# Shaping a nanobody interface against an archaeal Toprim domain-containing protein

The target was a Toprim domain-containing protein from a Thermoplasmata archaeon.

Target sequence: MTRSRDQDRLDFIERLLDELREREADVAIIVEGSRDVTSLEALDVPGPIIKINVGSSLLNFCESVAREYASFIILTDWDRTGKQLAVRLEELLRSTGAEVNVIFRRRLGGSLPYQIHDVESIHGHVERLRNAVGIKERRPPPG

Starting nanobody, numbered sequentially along the chain rather than by an antibody scheme: EVQLVESGGGLVQAGGSLRLSCVASGITLGNGLMAWYRQPPGNERDWVATIKNDRTAYADSVKGRFTVSRDNAKNTLYLQMNSLEPEDTATYYCWDGKNRIWGQGTLVTVSS

The two are predicted to dock like this:
Amino acid sequence: MTRSRDQDRLDFIERLLDELREREADVAIIVEGSRDVTSLEALDVPGPIIKINVGSSLLNFCESVAREYASFIILTDWDRTGKQLAVRLEELLRSTGAEVNVIFRRRLGGSLPYQIHDVESIHGHVERLRNAVGIKERRPPPG
Amino acid sequence: EVQLVESGGGLVQAGGSLRLSCVASGITLGNGLMAWYRQPPGNERDWVATIKNDRTAYADSVKGRFTVSRDNAKNTLYLQMNSLEPEDTATYYCWDGKNRIWGQGTLVTVSS
Repeated sequence: MTRSRDQDRLDFIERLLDELREREADVAIIVEGSRDVTSLEALDVPGPIIKINVGSSLLNFCESVAREYASFIILTDWDRTGKQLAVRLEELLRSTGAEVNVIFRRRLGGSLPYQIHDVESIHGHVERLRNAVGIKERRPPPG
Repeated sequence: EVQLVESGGGLVQAGGSLRLSCVASGITLGNGLMAWYRQPPGNERDWVATIKNDRTAYADSVKGRFTVSRDNAKNTLYLQMNSLEPEDTATYYCWDGKNRIWGQGTLVTVSS
């Protein structure tokens, strides 16, 4: 029996998520909000995952996080605002001397159906694929 | 059988210290990705610290007070918790990134 399209999609996105899971411990992921953090953690992507501070300028945010981390993965939403934000974050963080990865965002976005434009929705998408191919969710700790 | 078993939790007064241990069996931790999380009573699980190779990262709320480390000879991950605050009260879990497994948790209660 040939592999299903959903199995191929799941395998591909899980491989991309493995890159986040296996990143160095001091590489920070920058996301737009707390629901993005929750979605990534539900996918077993460990911290540090930093949400943008809406109470300060983007420059102040970037200077603050660059005091703690030297390497970043930008993972903002794939809509117009998220793209503009990713560009601005890249410029500001690199101006501090930090290493910035924007390529991962493009690769992950390319793996998603066109209806999905935000990081918050990735967990639900992966769960739908898992369900479609008959894979059960991994058990969480007691709680 | 692959297991992570946490220990070292207990009741401590604010300002005190505890060291949590996470002993792995059925796998060798090596320099792999591991993390500590905590779940305060009635709340969602929060990330605390990550270690991979010799690099570490900490949540802002614990930075400077908590230290994650490991001893490969004992196949054990540690979390040293100093200057404990009541807000640190939670069940603490270790997590192994390679096998994506959780320990059973150990309760830490910090009294005023």

All structures and outcomes described here were predicted, and none was measured.

## Position 100 in CDR3

The first variant introduced R100K into the starting nanobody, which served as the template, the best design so far. The binder's R100 lay against target R21 and D44 and formed a salt bridge with E14, despite the nearby positive charges of target R21, R130 and R138. The variant ranked lower. K100 paired with target D18 but lost the packing, and binder L33 lost contact with target P46, although the framework gained contacts with P46 and Y69. Since the charge was preserved, arginine's reach and flat guanidinium group probably mattered.

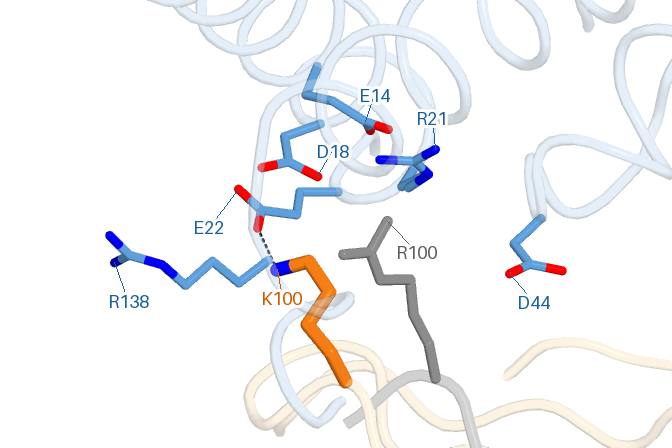
R100K near target E14, D18, R21 and D44, with the old side chain in gray, the new one in orange and target residues in blue. In every panel, a dashed line is a polar contact in that particular model; only those that persist from model to model count as bonds in the text.

R100S replaced the same arginine, and its contacts with target E14, R21 and D44, with a short, neutral side chain. The predicted effect was strongly negative, and the nanobody could no longer be placed reliably on the target. Serine presumably offered neither the charge to pair with the acidic residues nor the bulk to lie against them.

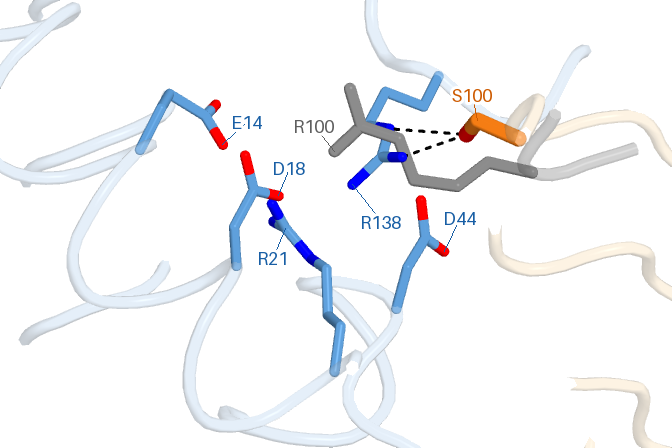
R100S beside target E14, D18, R21, D44 and R138.

## The edge of CDR2 and the CDR3 arginine

T56I altered a CDR2 threonine that only grazed target A25 and D26. This variant was expected to be a stronger binder and became the template. I56 merely brushed A25, while binder L33 lost its packing against target R21 and binder N53 lost its hydrogen bond to target E24. The contacts did not explain the gain.

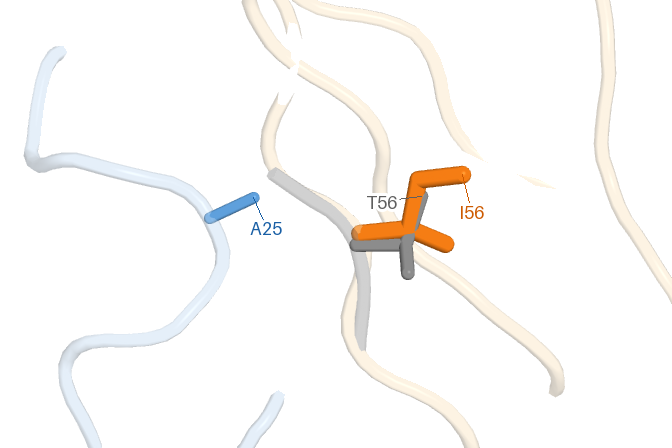
T56I next to target A25.

R100K was then made in the I56 template, where the arginine still rested on target R21 and D44 but had no salt bridge to E14. The change was predicted to destabilize the complex. Lysine again paired with target D18 and gave up the packing, and binder W95 lost contact with target D44. Loss of the E14 bridge could not explain this result, which made the packing against R21 and D44 the likelier cause in both backgrounds.

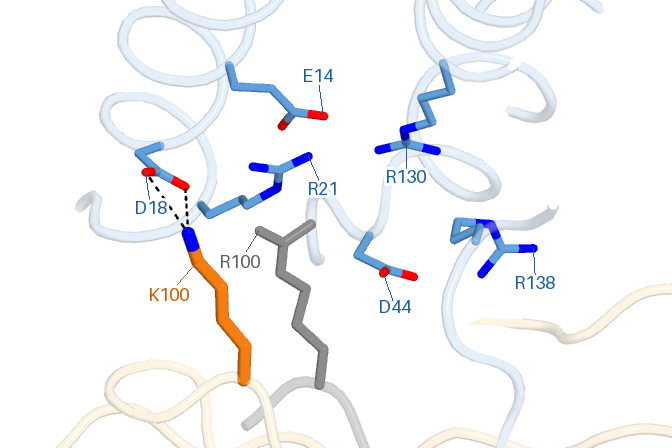
R100K among target E14, D18, R21, D44, R130 and R138.

## The contact face of CDR2

One variant combined I51M, K52Y and A57F. In the template, I51 lightly touched target A25, K52 lay along target E24 and hydrogen-bonded to the backbone of E22, and A57 sat against target P48. The combination was predicted to be very harmful and yielded no dependable binding geometry. The aromatic rings may have crowded a closely fitting surface, but no single change could be blamed.

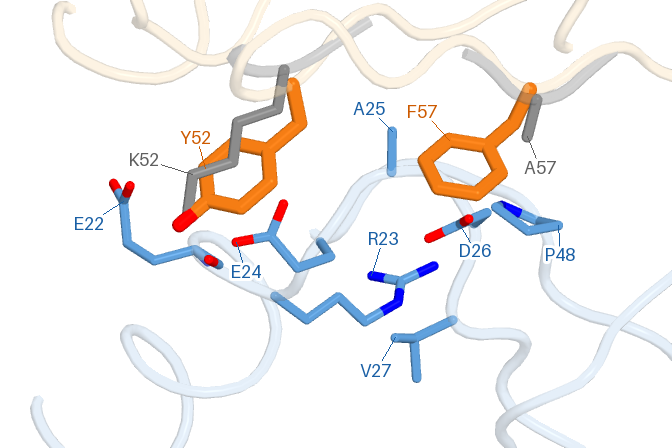
K52Y and A57F, with the variant superimposed on the template's pose, near target E22, E24, A25 and P48.

T50Y, K52R and W95Y came next. Binder T50 touched target A25 and hydrogen-bonded to the backbone of G47, K52 bonded to the backbone of target E22, and W95 in CDR3 covered target D44 and P46. This variant ranked far lower. It adopted a different pose, with Y50 against target L10 and R130, Y95 against Q7 and V133, and R52 paired with D18 but close to R15 and R21. Disturbing the contacts on both CDR2 and CDR3 probably made the original site unfavorable, and the new contacts did not compensate.

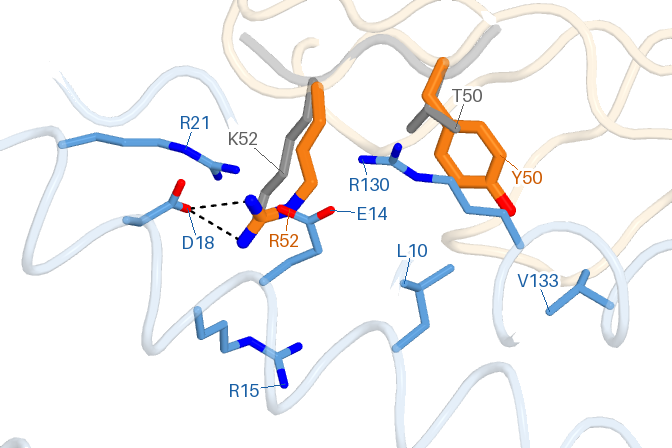
K52R and T50Y, with the template superimposed on the variant's pose, near target L10, R15, D18, R21 and R130.

R55Y was made alone, at a CDR2 arginine that both leaned on target D26 and formed a salt bridge with it. A much weaker binder was predicted, with no trustworthy pose. Tyrosine cannot supply a positive partner for the aspartate, and its rigid ring may also have fitted poorly where a flexible chain had been.

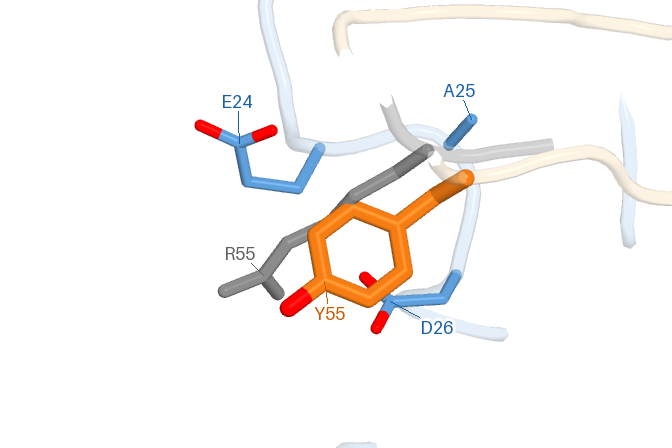
R55Y facing target E24, A25 and D26.

## CDR1 and the neighboring loops

L33Q, R55N and R100E together involved all three loops. L33 in CDR1 rested on target P46, R55 paired with target D26, and R100 lay against target R21 and D44. The changes were predicted to destabilize the complex severely, and no clear arrangement emerged. Removing both arginines and adding a glutamate plausibly suited this largely acidic site poorly, although the loss of leucine could also have contributed.

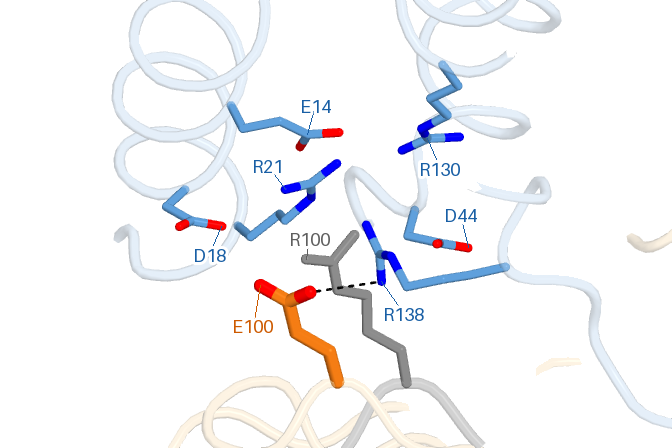
R100E amid target E14, D18, R21 and D44.

Another variant carried L33Y, I51Q and N53D. Apart from the packing of L33 on target P46, the old contacts were faint, with I51 skimming target A25 and N53 skimming E24. The predicted effect was large and negative. With the binding mode uncertain, a bulky ring at P46 and repulsion between binder D53 and target E24 remained only possible explanations.

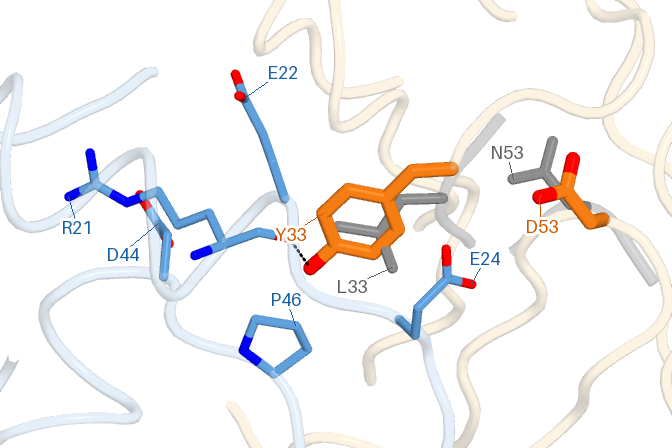
L33Y and N53D near target R21, E22, E24 and P46.

L33F, Y58K and W95Y changed both binder residues that lay on target P46, with W95 also reaching D44, along with a CDR2 tyrosine in marginal contact with target Y69. The variant was expected to be a far weaker binder, and its position on the target was unresolved. Aromatic side chains at 33 and 95 may have failed to reproduce the fit around the proline, though Y58K could equally have been responsible.

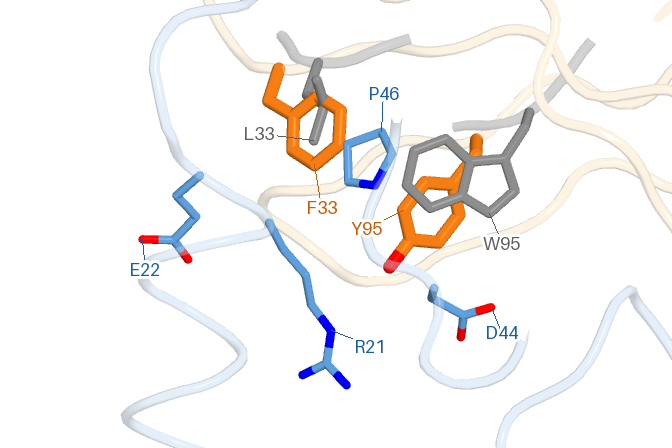
L33F and W95Y around target R21, E22, D44 and P46.

## Contacts along target R21 to A25

K52H exchanged only the CDR2 lysine that ran along target E24 and hydrogen-bonded to the backbone of E22. It ranked lower than the template. H52 packed against target E22 and A25 and bonded to the backbone of R23, while binder N53 recovered its hydrogen bond to E24. The longer, positively charged lysine probably suited this acidic stretch better, so added contacts did not amount to a better design.

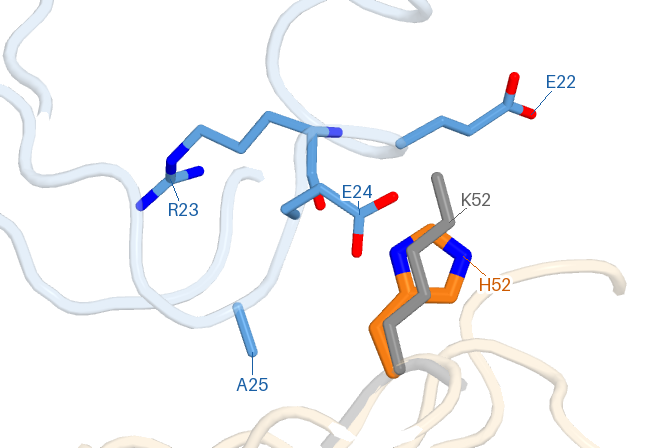
K52H alongside target E22, R23, E24 and A25.

L33R, N53Q and N99Y were introduced together. L33 contacted target P46, whereas N53 and the CDR3 residue N99 scarcely reached target E24 and R138, respectively. The set was predicted to be highly harmful. R33 kept the P46 contact, packed against target R21 and hydrogen-bonded to its backbone, and binder R100 gained a salt bridge with target D18. Q53 remained marginal and Y99 found no lasting partner. These contacts did not account for so large a loss.

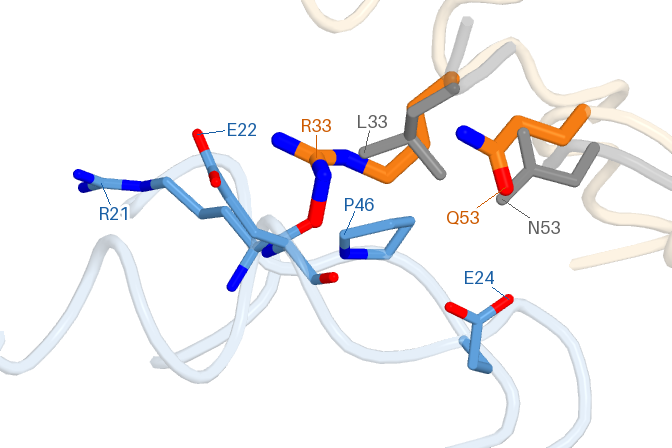
L33R and N53Q with target R21, E22, E24 and P46.

## CDR2 and CDR3 around target P46

D54S, I56T and G97V made up the next variant. Neither D54 in CDR2 nor G97 in CDR3 had a persistent target contact, and I56, here returned to the starting threonine, only brushed target A25. The combination was predicted to stabilize the complex, and it became the template.

V97 now packed against target P46, S54 remained out of steady contact, and T56 grazed A25 and D26. In the binder's framework, Y37 gained packing and a hydrogen bond with target E41, as well as a hydrogen bond to the backbone of G47. Valine plausibly extended the nonpolar surface that L33 and W95 offered the proline, while removing D54 may have eased repulsion from the acidic site. Neither change was examined alone.

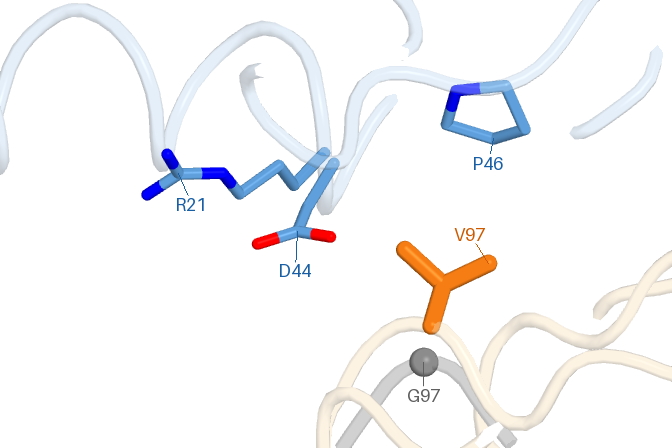
G97V close to target R21, D44 and P46.

On this template, T56L, A57F and R100K were combined. T56 lightly touched target A25 and D26, and A57 sat on P48. R100 lay against target R21 and D44 and now formed salt bridges with D18 and D44. The variant ranked much lower and could not be positioned with confidence. R100K had been unfavorable alone, and A57F had appeared in another poorly ranked combination, so both were plausible contributors.

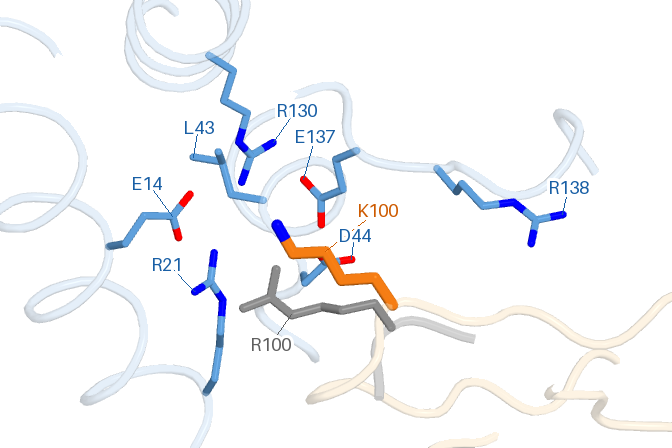
R100K, with the variant superimposed on the template's pose, near target E14, R21, D44 and R138.

T50H, Y58K and V97I replaced the threonine that met target A25 and the G47 backbone, the tyrosine bordering target Y69, and the valine on P46. A far weaker binder was expected, and the model settled on no reliable complex. Larger side chains at 50 and 97 may have overfilled the space beside P46 and G47. However, Y58K had also been part of an earlier large loss, leaving the cause open.

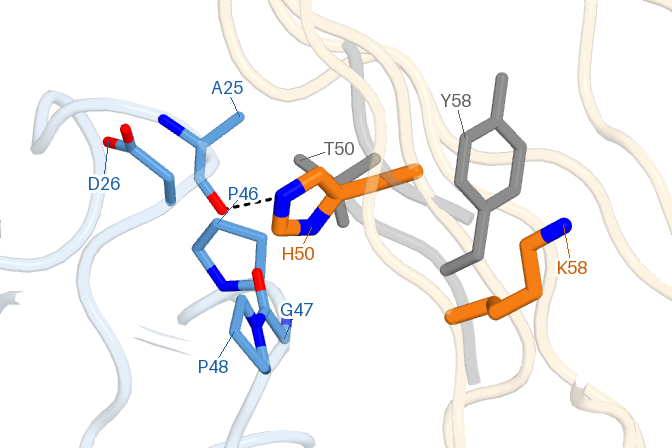
T50H and Y58K near target A25, D26, P46, G47 and P48.

L33Q, R55V and R100Y altered the leucine on target P46, the arginine that lay on E24 and paired with D26, and the arginine that paired with D18 and D44. The predicted effect was negative, and the template was retained. Q33 hydrogen-bonded to the backbone of target R21, V55 packed against A25 and D26, and Y100 lay against D44 and R138. Losing the salt bridges and the leucine's contact with P46 probably outweighed these gains. Still, a defined complex survived without either arginine, suggesting that packing could partly stand in for them in this background.

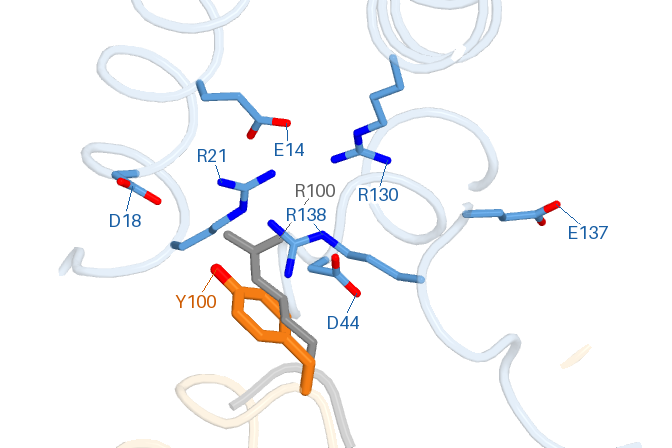
R100Y among target D18, R21, D44 and R138.

## The interface as a whole

The best design came from the D54S, I56T and G97V variant. Because position 56 had reverted, it differed from the starting nanobody only by D54S and G97V. It ranked far higher than the start, and its interface was predicted with confidence.

Final sequence: EVQLVESGGGLVQAGGSLRLSCVASGITLGNGLMAWYRQPPGNERDWVATIKNSRTAYADSVKGRFTVSRDNAKNTLYLQMNSLEPEDTATYYCWDVKNRIWGQGTLVTVSS

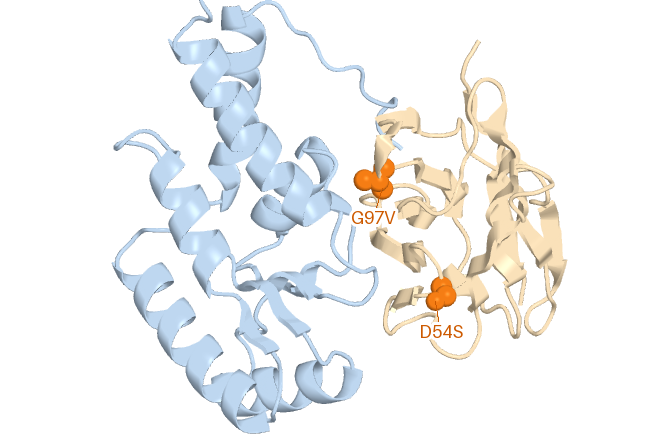
The whole final complex, with the target in pale blue, the binder in pale orange and the side chains changed by D54S and G97V as orange spheres.

The predictions favored a binder that covered the target's D44 to P48 loop with closely fitting, mostly nonpolar side chains. Binder L33, W95 and V97 gathered on P46, while W47 and A57 met P48. The hydroxyl-bearing Y37 and T50 hydrogen-bonded to the backbone of target G47, and Y37 also engaged E41.

Around this center, the predictions favored long, positive side chains on the binder: K52 at the backbone of target E22, R55 at D26, and R100 against D18, R21 and D44. Single changes supported each of these choices, and at position 100 even lysine fell short. Framework K63 paired with target E68 but was never varied. Neutral serine at 54 was favored together with valine at 97.

The changes most clearly disfavored were lysine or serine at 100, tyrosine at 55 and histidine at 52. Rings at 50 or 57, replacement of L33, Y58 or W95, and added acidic residues also appeared worth avoiding, although that evidence came only from combined changes.